Mutating a minibinder against CyaY

The target was the iron-sulfur cluster assembly protein CyaY from Serratia proteamaculans: MNDSEFHQLADQLMLNIEETLDDFDGDADIDYETNGGVMTLSFENGTKIVINRQEPLHQVWLATKTGGYHFNYRDGVWLCDRSDRAFYPLLSEAASAQAGEEVKFA

The starting binder was a 94-residue minibinder: GSKKLILNKEEVKKFIEEAKKELPKEDVEKLKKYAKDAIVIDIENGEVKMAKFYEEKGKYPNVLAVILIEDDGYTASQEISKKIVEFIKKIAKQ

Predicted structure:
Amino acid sequence: MNDSEFHQLADQLMLNIEETLDDFDGDADIDYETNGGVMTLSFENGTKIVINRQEPLHQVWLATKTGGYHFNYRDGVWLCDRSDRAFYPLLSEAASAQAGEEVKFA
Amino acid sequence: GSKKLILNKEEVKKFIEEAKKELPKEDVEKLKKYAKDAIVIDIENGEVKMAKFYEEKGKYPNVLAVILIEDDGYTASQEISKKIVEFIKKIAKQ
């Protein structure tokens, strides 16, 4: 994967998350802000989730209340390099736990 | 309320010099690796909640490490010792 391909895929990932949260119709108040390739989700219980691009590695990094994860893009899916977990299901699990209601990303 | 403490490049140099006085060599080397050009520390109600370590390279700054801080622990996107977290809290409180 070249830098241009990575930038496009990472941009799509960030946009998809923002659109999902903009369309979220649940009761939880989930704020997000994006600055310089870093997206921070803030939850009412004071916890956060951070999604950031790691440009030199062509990775997306995710930090949640329960851990840090590094994802490579492979065959149409962002996959964790240690656990084979896919990005969107993992983000959904973490955001749901931290929001206290189902928050689904796909 | 909430605020951000932003360490610019000169303040990062000072942060590393202070770290040399208090932290083990291996923790100082990690900080040198992550804290290139800026550190942004998020503080909510007087408590440090997050620290982001930046390198300014290309069109967008690269975030080389993130630390999320809770009442009972922390998580990080890189290998970060508890001693580093305690040092960040100390610097933020003066």

The site lay across a sheet of target strands and its bordering loops. In the starting model, the binder's fourth strand placed Val63 against target Val38 and Asn52, Val66 against target Val50, and Leu68 against target Lys48, Ala63 and Thr64. Binder Glu44 formed a salt bridge with target Lys48, and binder Met50 rested on target Thr40 and Lys48. Further along the binder, Thr75 met the target stretch from Thr64 to Gly67, while Ser77 and Gln78 lay against target Trp61.

All structures and binding outcomes here were estimated by computation, and none was measured. Each design was made from the best binder so far, called the parent, and compared with it.

Design 1. Carrying L64G, the binder was predicted to bind more strongly than the parent. Binder Leu64, in the fourth strand, had only grazed target Gln54 and Trp61, and the glycine kept just a marginal contact with that tryptophan. Elsewhere, binder Tyr60 lost its contact with target Gly36. Removing a large side chain that contributed little may have let the strand settle more comfortably, especially as glycine allows a wider range of backbone angles, but the contacts alone did not explain the gain. L64G was carried forward.

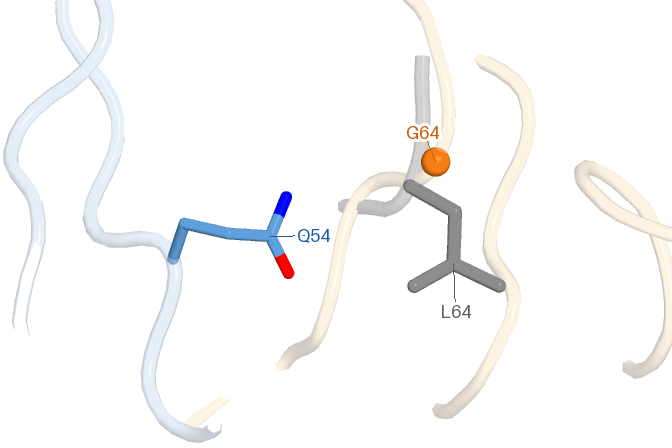
L64G beside target Gln54, with the old side chain in gray, the new residue in orange and the target's residue in blue. Only one of the repeated predictions is pictured each time, with dashes for its possible hydrogen bonds; only those that persist from model to model count as bonds in the text.

Design 2. As for S77D, the binder ended up with weaker predicted binding. Binder Ser77, in the loop after the fifth strand, had made a backbone hydrogen bond to target His70. The aspartate lay against target Trp61 instead, and the binder shifted on the site. Binder Gly64 and Val66 gained contacts, but target Lys48 lost both its salt bridge with binder Glu44 and its contact with binder Met50. A carboxylate is costly to withdraw from water, so it may have been a poor fit beside the tryptophan ring. The parent was retained.

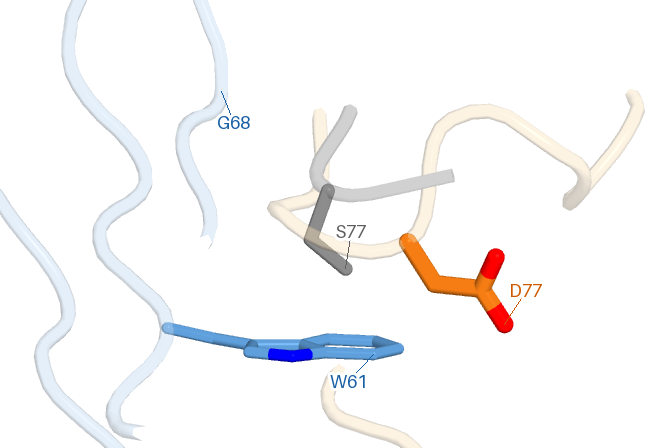
S77D with target Trp61 and Gly68.

Design 3. The predicted effect of S2L/N62I on binding was probably a reduction. Binder position 2, in the first strand, had no lasting contact with the target as either serine or leucine. Binder position 62, in the fourth strand, rested on target Pro56 both before and after. Isoleucine replaced a polar amide with a branched hydrocarbon without finding a new partner. These unchanged contacts offered no clear explanation, and neither mutation could be blamed alone. Both were dropped.

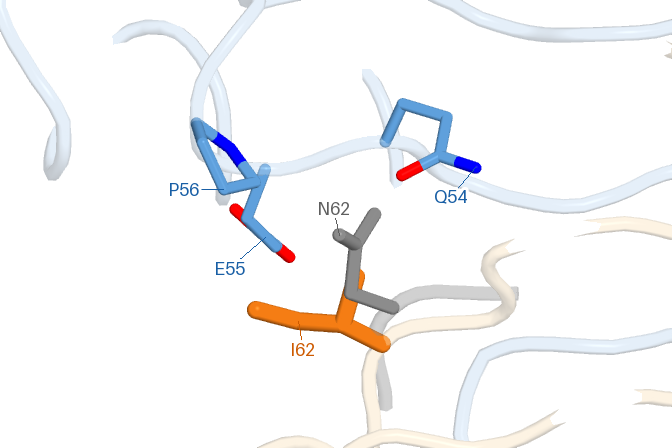
N62I with target Gln54, Glu55 and Pro56.

Design 4. With E44D/T75Y, the modelled binder probably held the target less firmly. In the binder's second strand, Asp44 lost the salt bridge that glutamate had made with target Lys48, plausibly because it was one carbon shorter. In the fifth strand, binder Thr75 had hydrogen-bonded to the backbone of target Thr64 and nestled against target Lys65, Thr66 and Gly67. The much longer tyrosine bonded to the backbone of target Lys48 instead, lying against that residue and target Thr64 and Lys65. Binder Leu68 also traded target Ala63 and Thr64 for Val50. New polar contacts, including a salt bridge from binder Glu70 to target Lys65, apparently did not compensate, and the parent stayed.

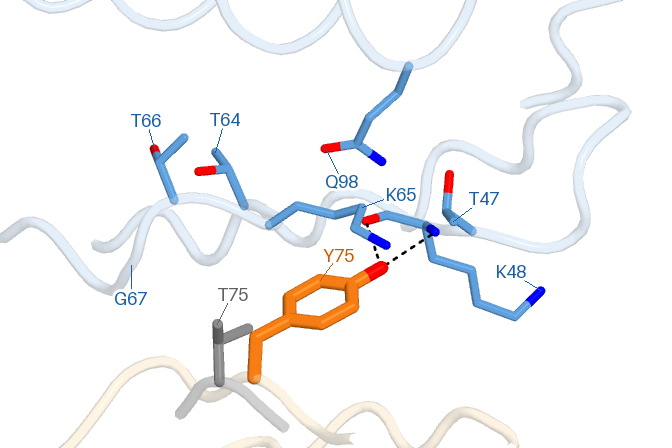
T75Y with target Thr47, Lys48, Thr64, Lys65, Thr66, Gly67 and Gln98.

Design 5. For the binder carrying Q78G, the computed association with the target was on par with the parent's. Binder Gln78, a loop residue, had leaned on target Trp61, which glycine hardly reached. Binder Met50 and Leu68 also lost contacts, while hydrogen bonds appeared from binder Tyr60 to target His7 and from the backbone of binder Gly64 to target Gln54. Either the gains balanced the losses or the glutamine had contributed little. The mutation was not kept.

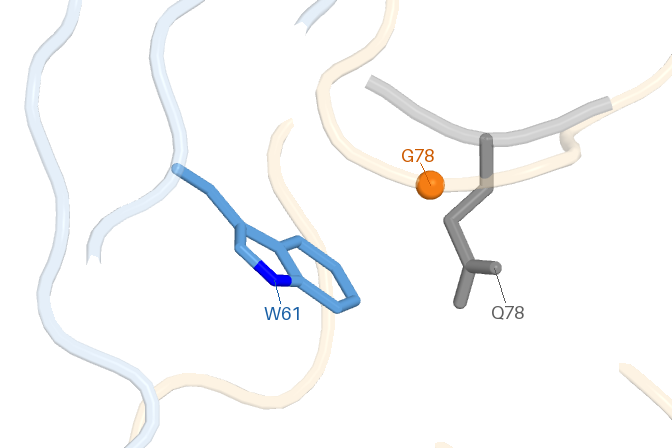
Q78G with target Trp61.

Design 6. Consider P61Y/L68V. The pair hurt predicted binding badly, and the binder could no longer be placed reliably on the target. In the parent, loop residue Pro61 had touched target Gly36, and Leu68 had fitted among target Lys48, Ala63 and Thr64. Valine is also hydrophobic but may have been too short to fill that space, while exchanging proline for tyrosine added bulk and removed a backbone restraint. Either could have been responsible, and neither was kept.

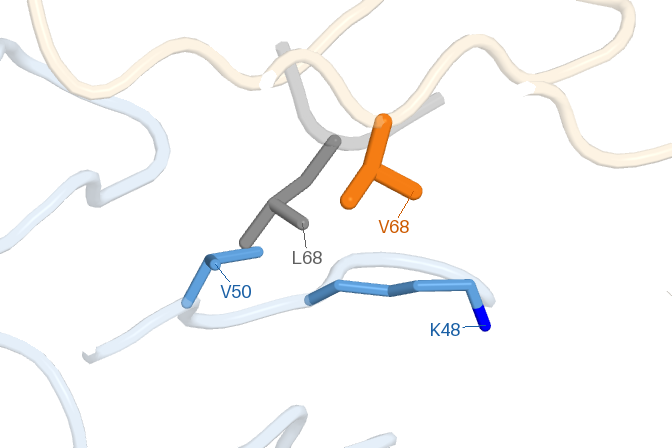
L68V with target Lys48 and Val50, the parent superposed on the new model.

Design 7. Carrying L68K/S77E, the binder was expected to bind far more weakly than the parent. Its position on the target became uncertain, leaving only the old contacts to reason from. The lysine put a positive charge where binder Leu68 had lain against target Lys48, inviting repulsion. The glutamate put a negative charge where binder Ser77 had made its backbone hydrogen bond to target His70, and where aspartate had already fared poorly. Both were plausible causes, and the pair was discarded.

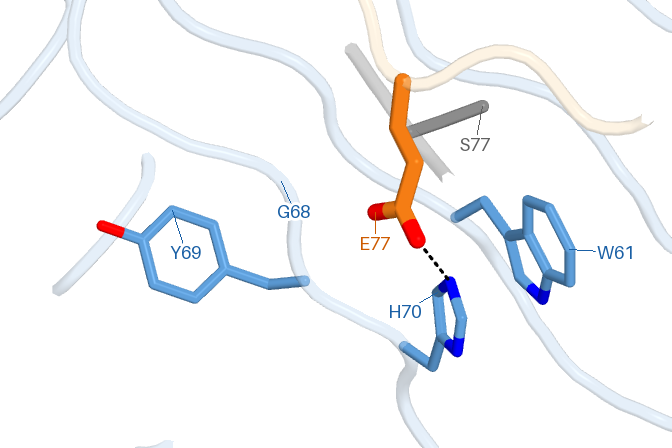
S77E with target Trp61, Gly68, Tyr69 and His70.

Design 8. As for N62Q/V63S, the binder ended up binding far worse in the prediction, with no trustworthy arrangement of the complex. Binder Asn62 had rested on target Pro56, while binder Val63 had covered target Val38 and made a backbone hydrogen bond to target Gln54. Valine favors strand geometry and offers a nonpolar surface, so the small, polar serine may have weakened both interactions. Its effect could not be separated from that of lengthening the neighboring amide side chain. The parent was unchanged.

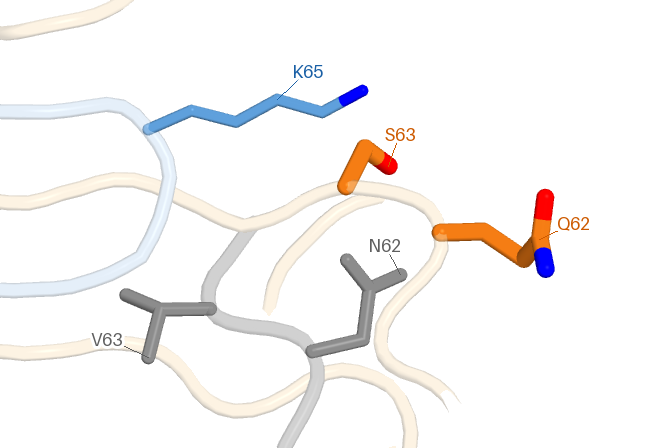
N62Q/V63S with target Lys65, the parent superposed on the new model.

Design 9. The effect of N62K on computed binding, judged against the parent, was a reduction. Binder Lys62 still touched target Pro56, as asparagine had, but contacts moved elsewhere. Binder Met50 left target Lys48 and binder Tyr60 left target His7 and Glu55, while binder Leu68, Thr75 and Ser77 picked up contacts. This single mutation suggested that merely reaching the proline was not enough, and that a short, neutral, polar side chain suited the position better. Asparagine stayed.

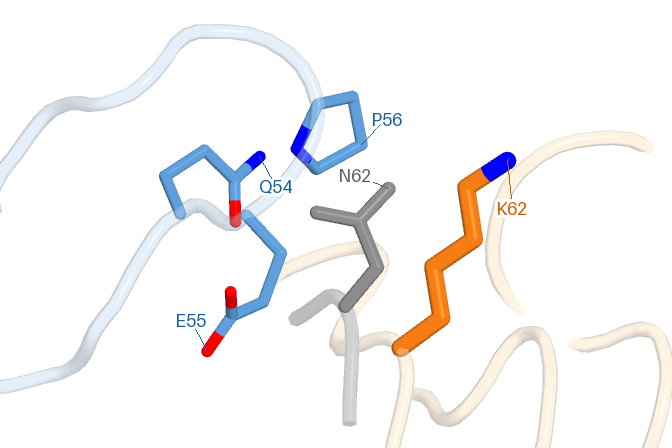
N62K with target Gln54, Glu55 and Pro56.

Design 10. With V63Q, the binder was predicted to hold the target far less firmly. No dependable binding geometry remained to compare with the parent, whose Val63 had sat on target Val38 with a backbone hydrogen bond to target Gln54. Here the position was changed alone, so the loss could be assigned to it. Together with the serine in design 8, the glutamine suggested that polar side chains, short or long, could not replace a compact hydrophobic one against the target's valine. The mutation was rejected.

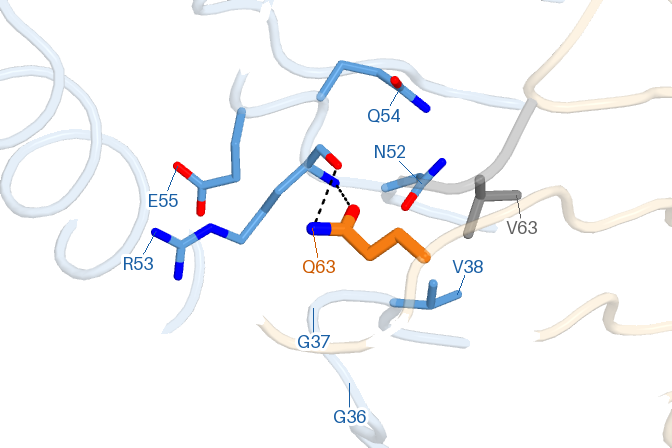
V63Q with target Gly36, Gly37, Val38, Asn52, Arg53, Gln54 and Glu55.

Design 11. For the binder carrying N45D/E56K, the predicted association with the target was favored over the parent's. Neither binder position 45, in a loop, nor position 56, in the third strand, made a persistent contact with the target before or after, so direct contacts did not account for the gain. One mutation added a negative charge and the other reversed one, which might have altered longer-range electrostatics or the binder's own fold. Both joined L64G in the new parent.

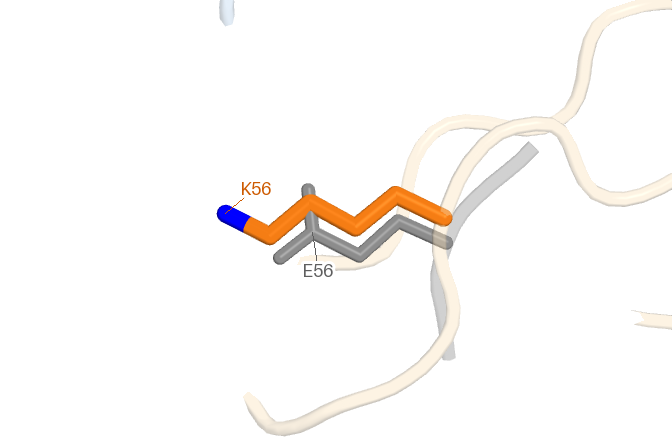
E56K, with no target residue near enough to be drawn.

Design 12. Consider K52L/N62I. These mutations greatly weakened predicted binding and left the binder's placement unresolved. Binder Lys52, in the third strand, had only brushed target Val38. In this parent, binder Asn62 had hydrogen-bonded to target Gln54 as well as touching target Pro56. An isoleucine side chain cannot form hydrogen bonds, which may have mattered, but N62I had accompanied a milder, uncertain loss in design 3. K52L or the changed parent may therefore have contributed. Neither mutation was retained.

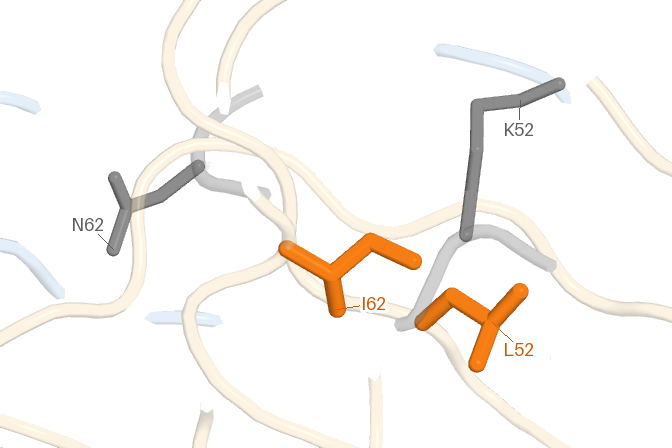
K52L/N62I, the parent superposed on the new model, with no target residue near enough to be drawn.

Design 13. Carrying M50S/L68I, the binder was computed to be a far weaker partner than the parent, and no convincing complex emerged. Binder Met50, in the third strand, had lightly touched target Thr40 and Val50, and binder Leu68 had occupied its usual place against target Lys48, Ala63 and Thor64's neighborhood. Serine removed nonpolar surface, while isoleucine kept leucine's size but branched closer to the backbone. Together they may have spoiled the fit of this hydrophobic patch, though their shares were unknown. The parent was kept.

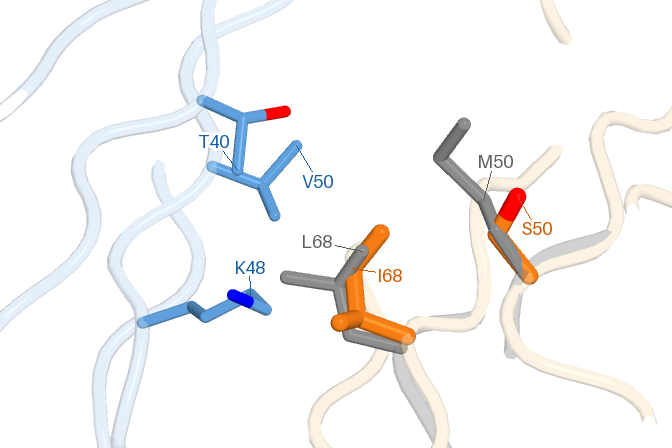
M50S/L68I with target Thr40, Lys48 and Val50, the parent superposed on the new model.

Design 14. As for A76S/S77T, the binder ended up with far stronger predicted binding. Binder Ala76, in the fifth strand, had skimmed target Gly68, and serine added a light touch on target Ala63. Binder Thr77 preserved the backbone hydrogen bond to target His70 and also settled against target Trp61 and Ala63. Elsewhere, binder Met50 closed onto target Val50 and binder Val66 onto target Val38, while binder Tyr60 left target Glu55. Threonine's extra methyl group plausibly improved the fit without adding charge, but neither mutation was tested alone. Both were carried forward.

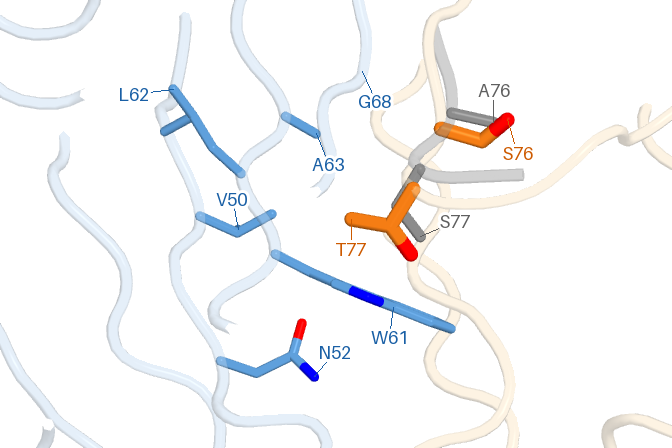
A76S/S77T with target Val50, Asn52, Trp61, Leu62, Ala63 and Gly68.

Design 15. The effect of E70D/T77S on predicted binding was roughly neutral. Returning binder position 77 to serine kept the backbone hydrogen bond to target His70 but gave up the contacts with target Trp61 and Ala63. In the fourth strand, binder Asp70 touched target Thr47, as glutamate had, and gained a salt bridge with target Lys65, as did binder Asp72. These charge pairs may have offset the lost packing, or binder Ser76 may have supplied more of the previous gain than its contacts suggested. The parent stayed.

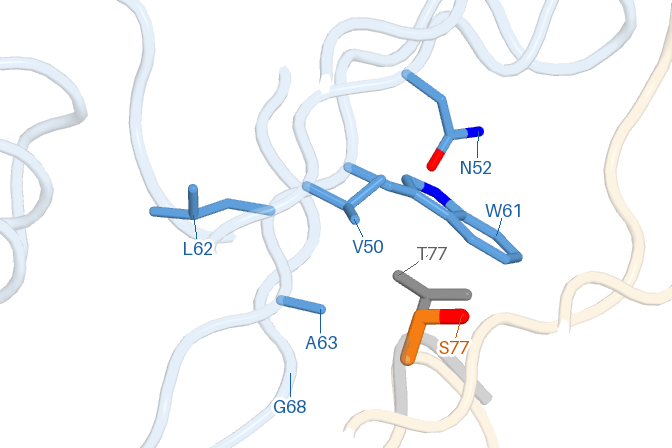
T77S with target Val50, Asn52, Trp61, Leu62, Ala63 and Gly68.

The best binder overall was design 14, which carried N45D/E56K/L64G/A76S/S77T and was predicted to bind far better than the starting binder. Its sequence was: GSKKLILNKEEVKKFIEEAKKELPKEDVEKLKKYAKDAIVIDIEDGEVKMAKFYEKKGKYPNVGAVILIEDDGYTSTQEISKKIVEFIKKIAKQ

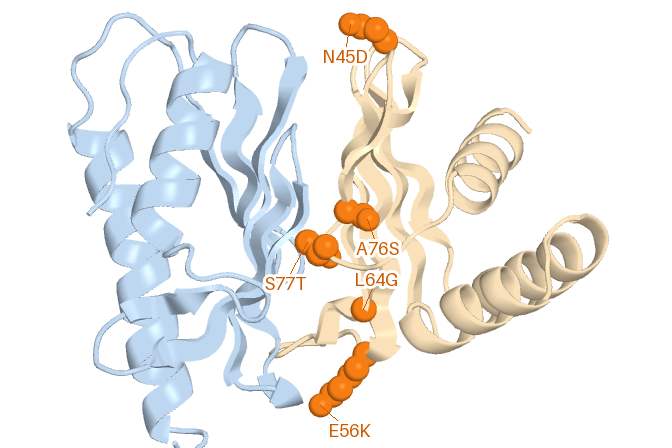
The final complex, with the target in pale blue, the binder in pale orange and the side chains that differ from the start as orange spheres.

For this target, the predictions favored a hydrophobic center of the appropriate shape. In the confidently modelled final complex, binder Val63 and Val66 covered target Val38, while binder Met50, Val66 and Leu68 gathered around target Val50. The case for a compact nonpolar residue was clearest at binder position 63. Every design that replaced binder Leu68 also fared far worse, although always with a second mutation present.

Around that center, the predictions favored binder Asn62 beside target Gln54 and Pro56, binder Glu44 reaching target Lys48, and binder Thr75 bonding to the backbone of target Thr64, though the last two were only changed together. Small, uncharged residues suited the region near target Trp61, namely glycine at binder position 64 and the serine and threonine pair at 76 and 77. The models argued against polar side chains at binder position 63, lysine at 62, negative charge at 77 and, less conclusively, altering the shape or charge of binder Leu68.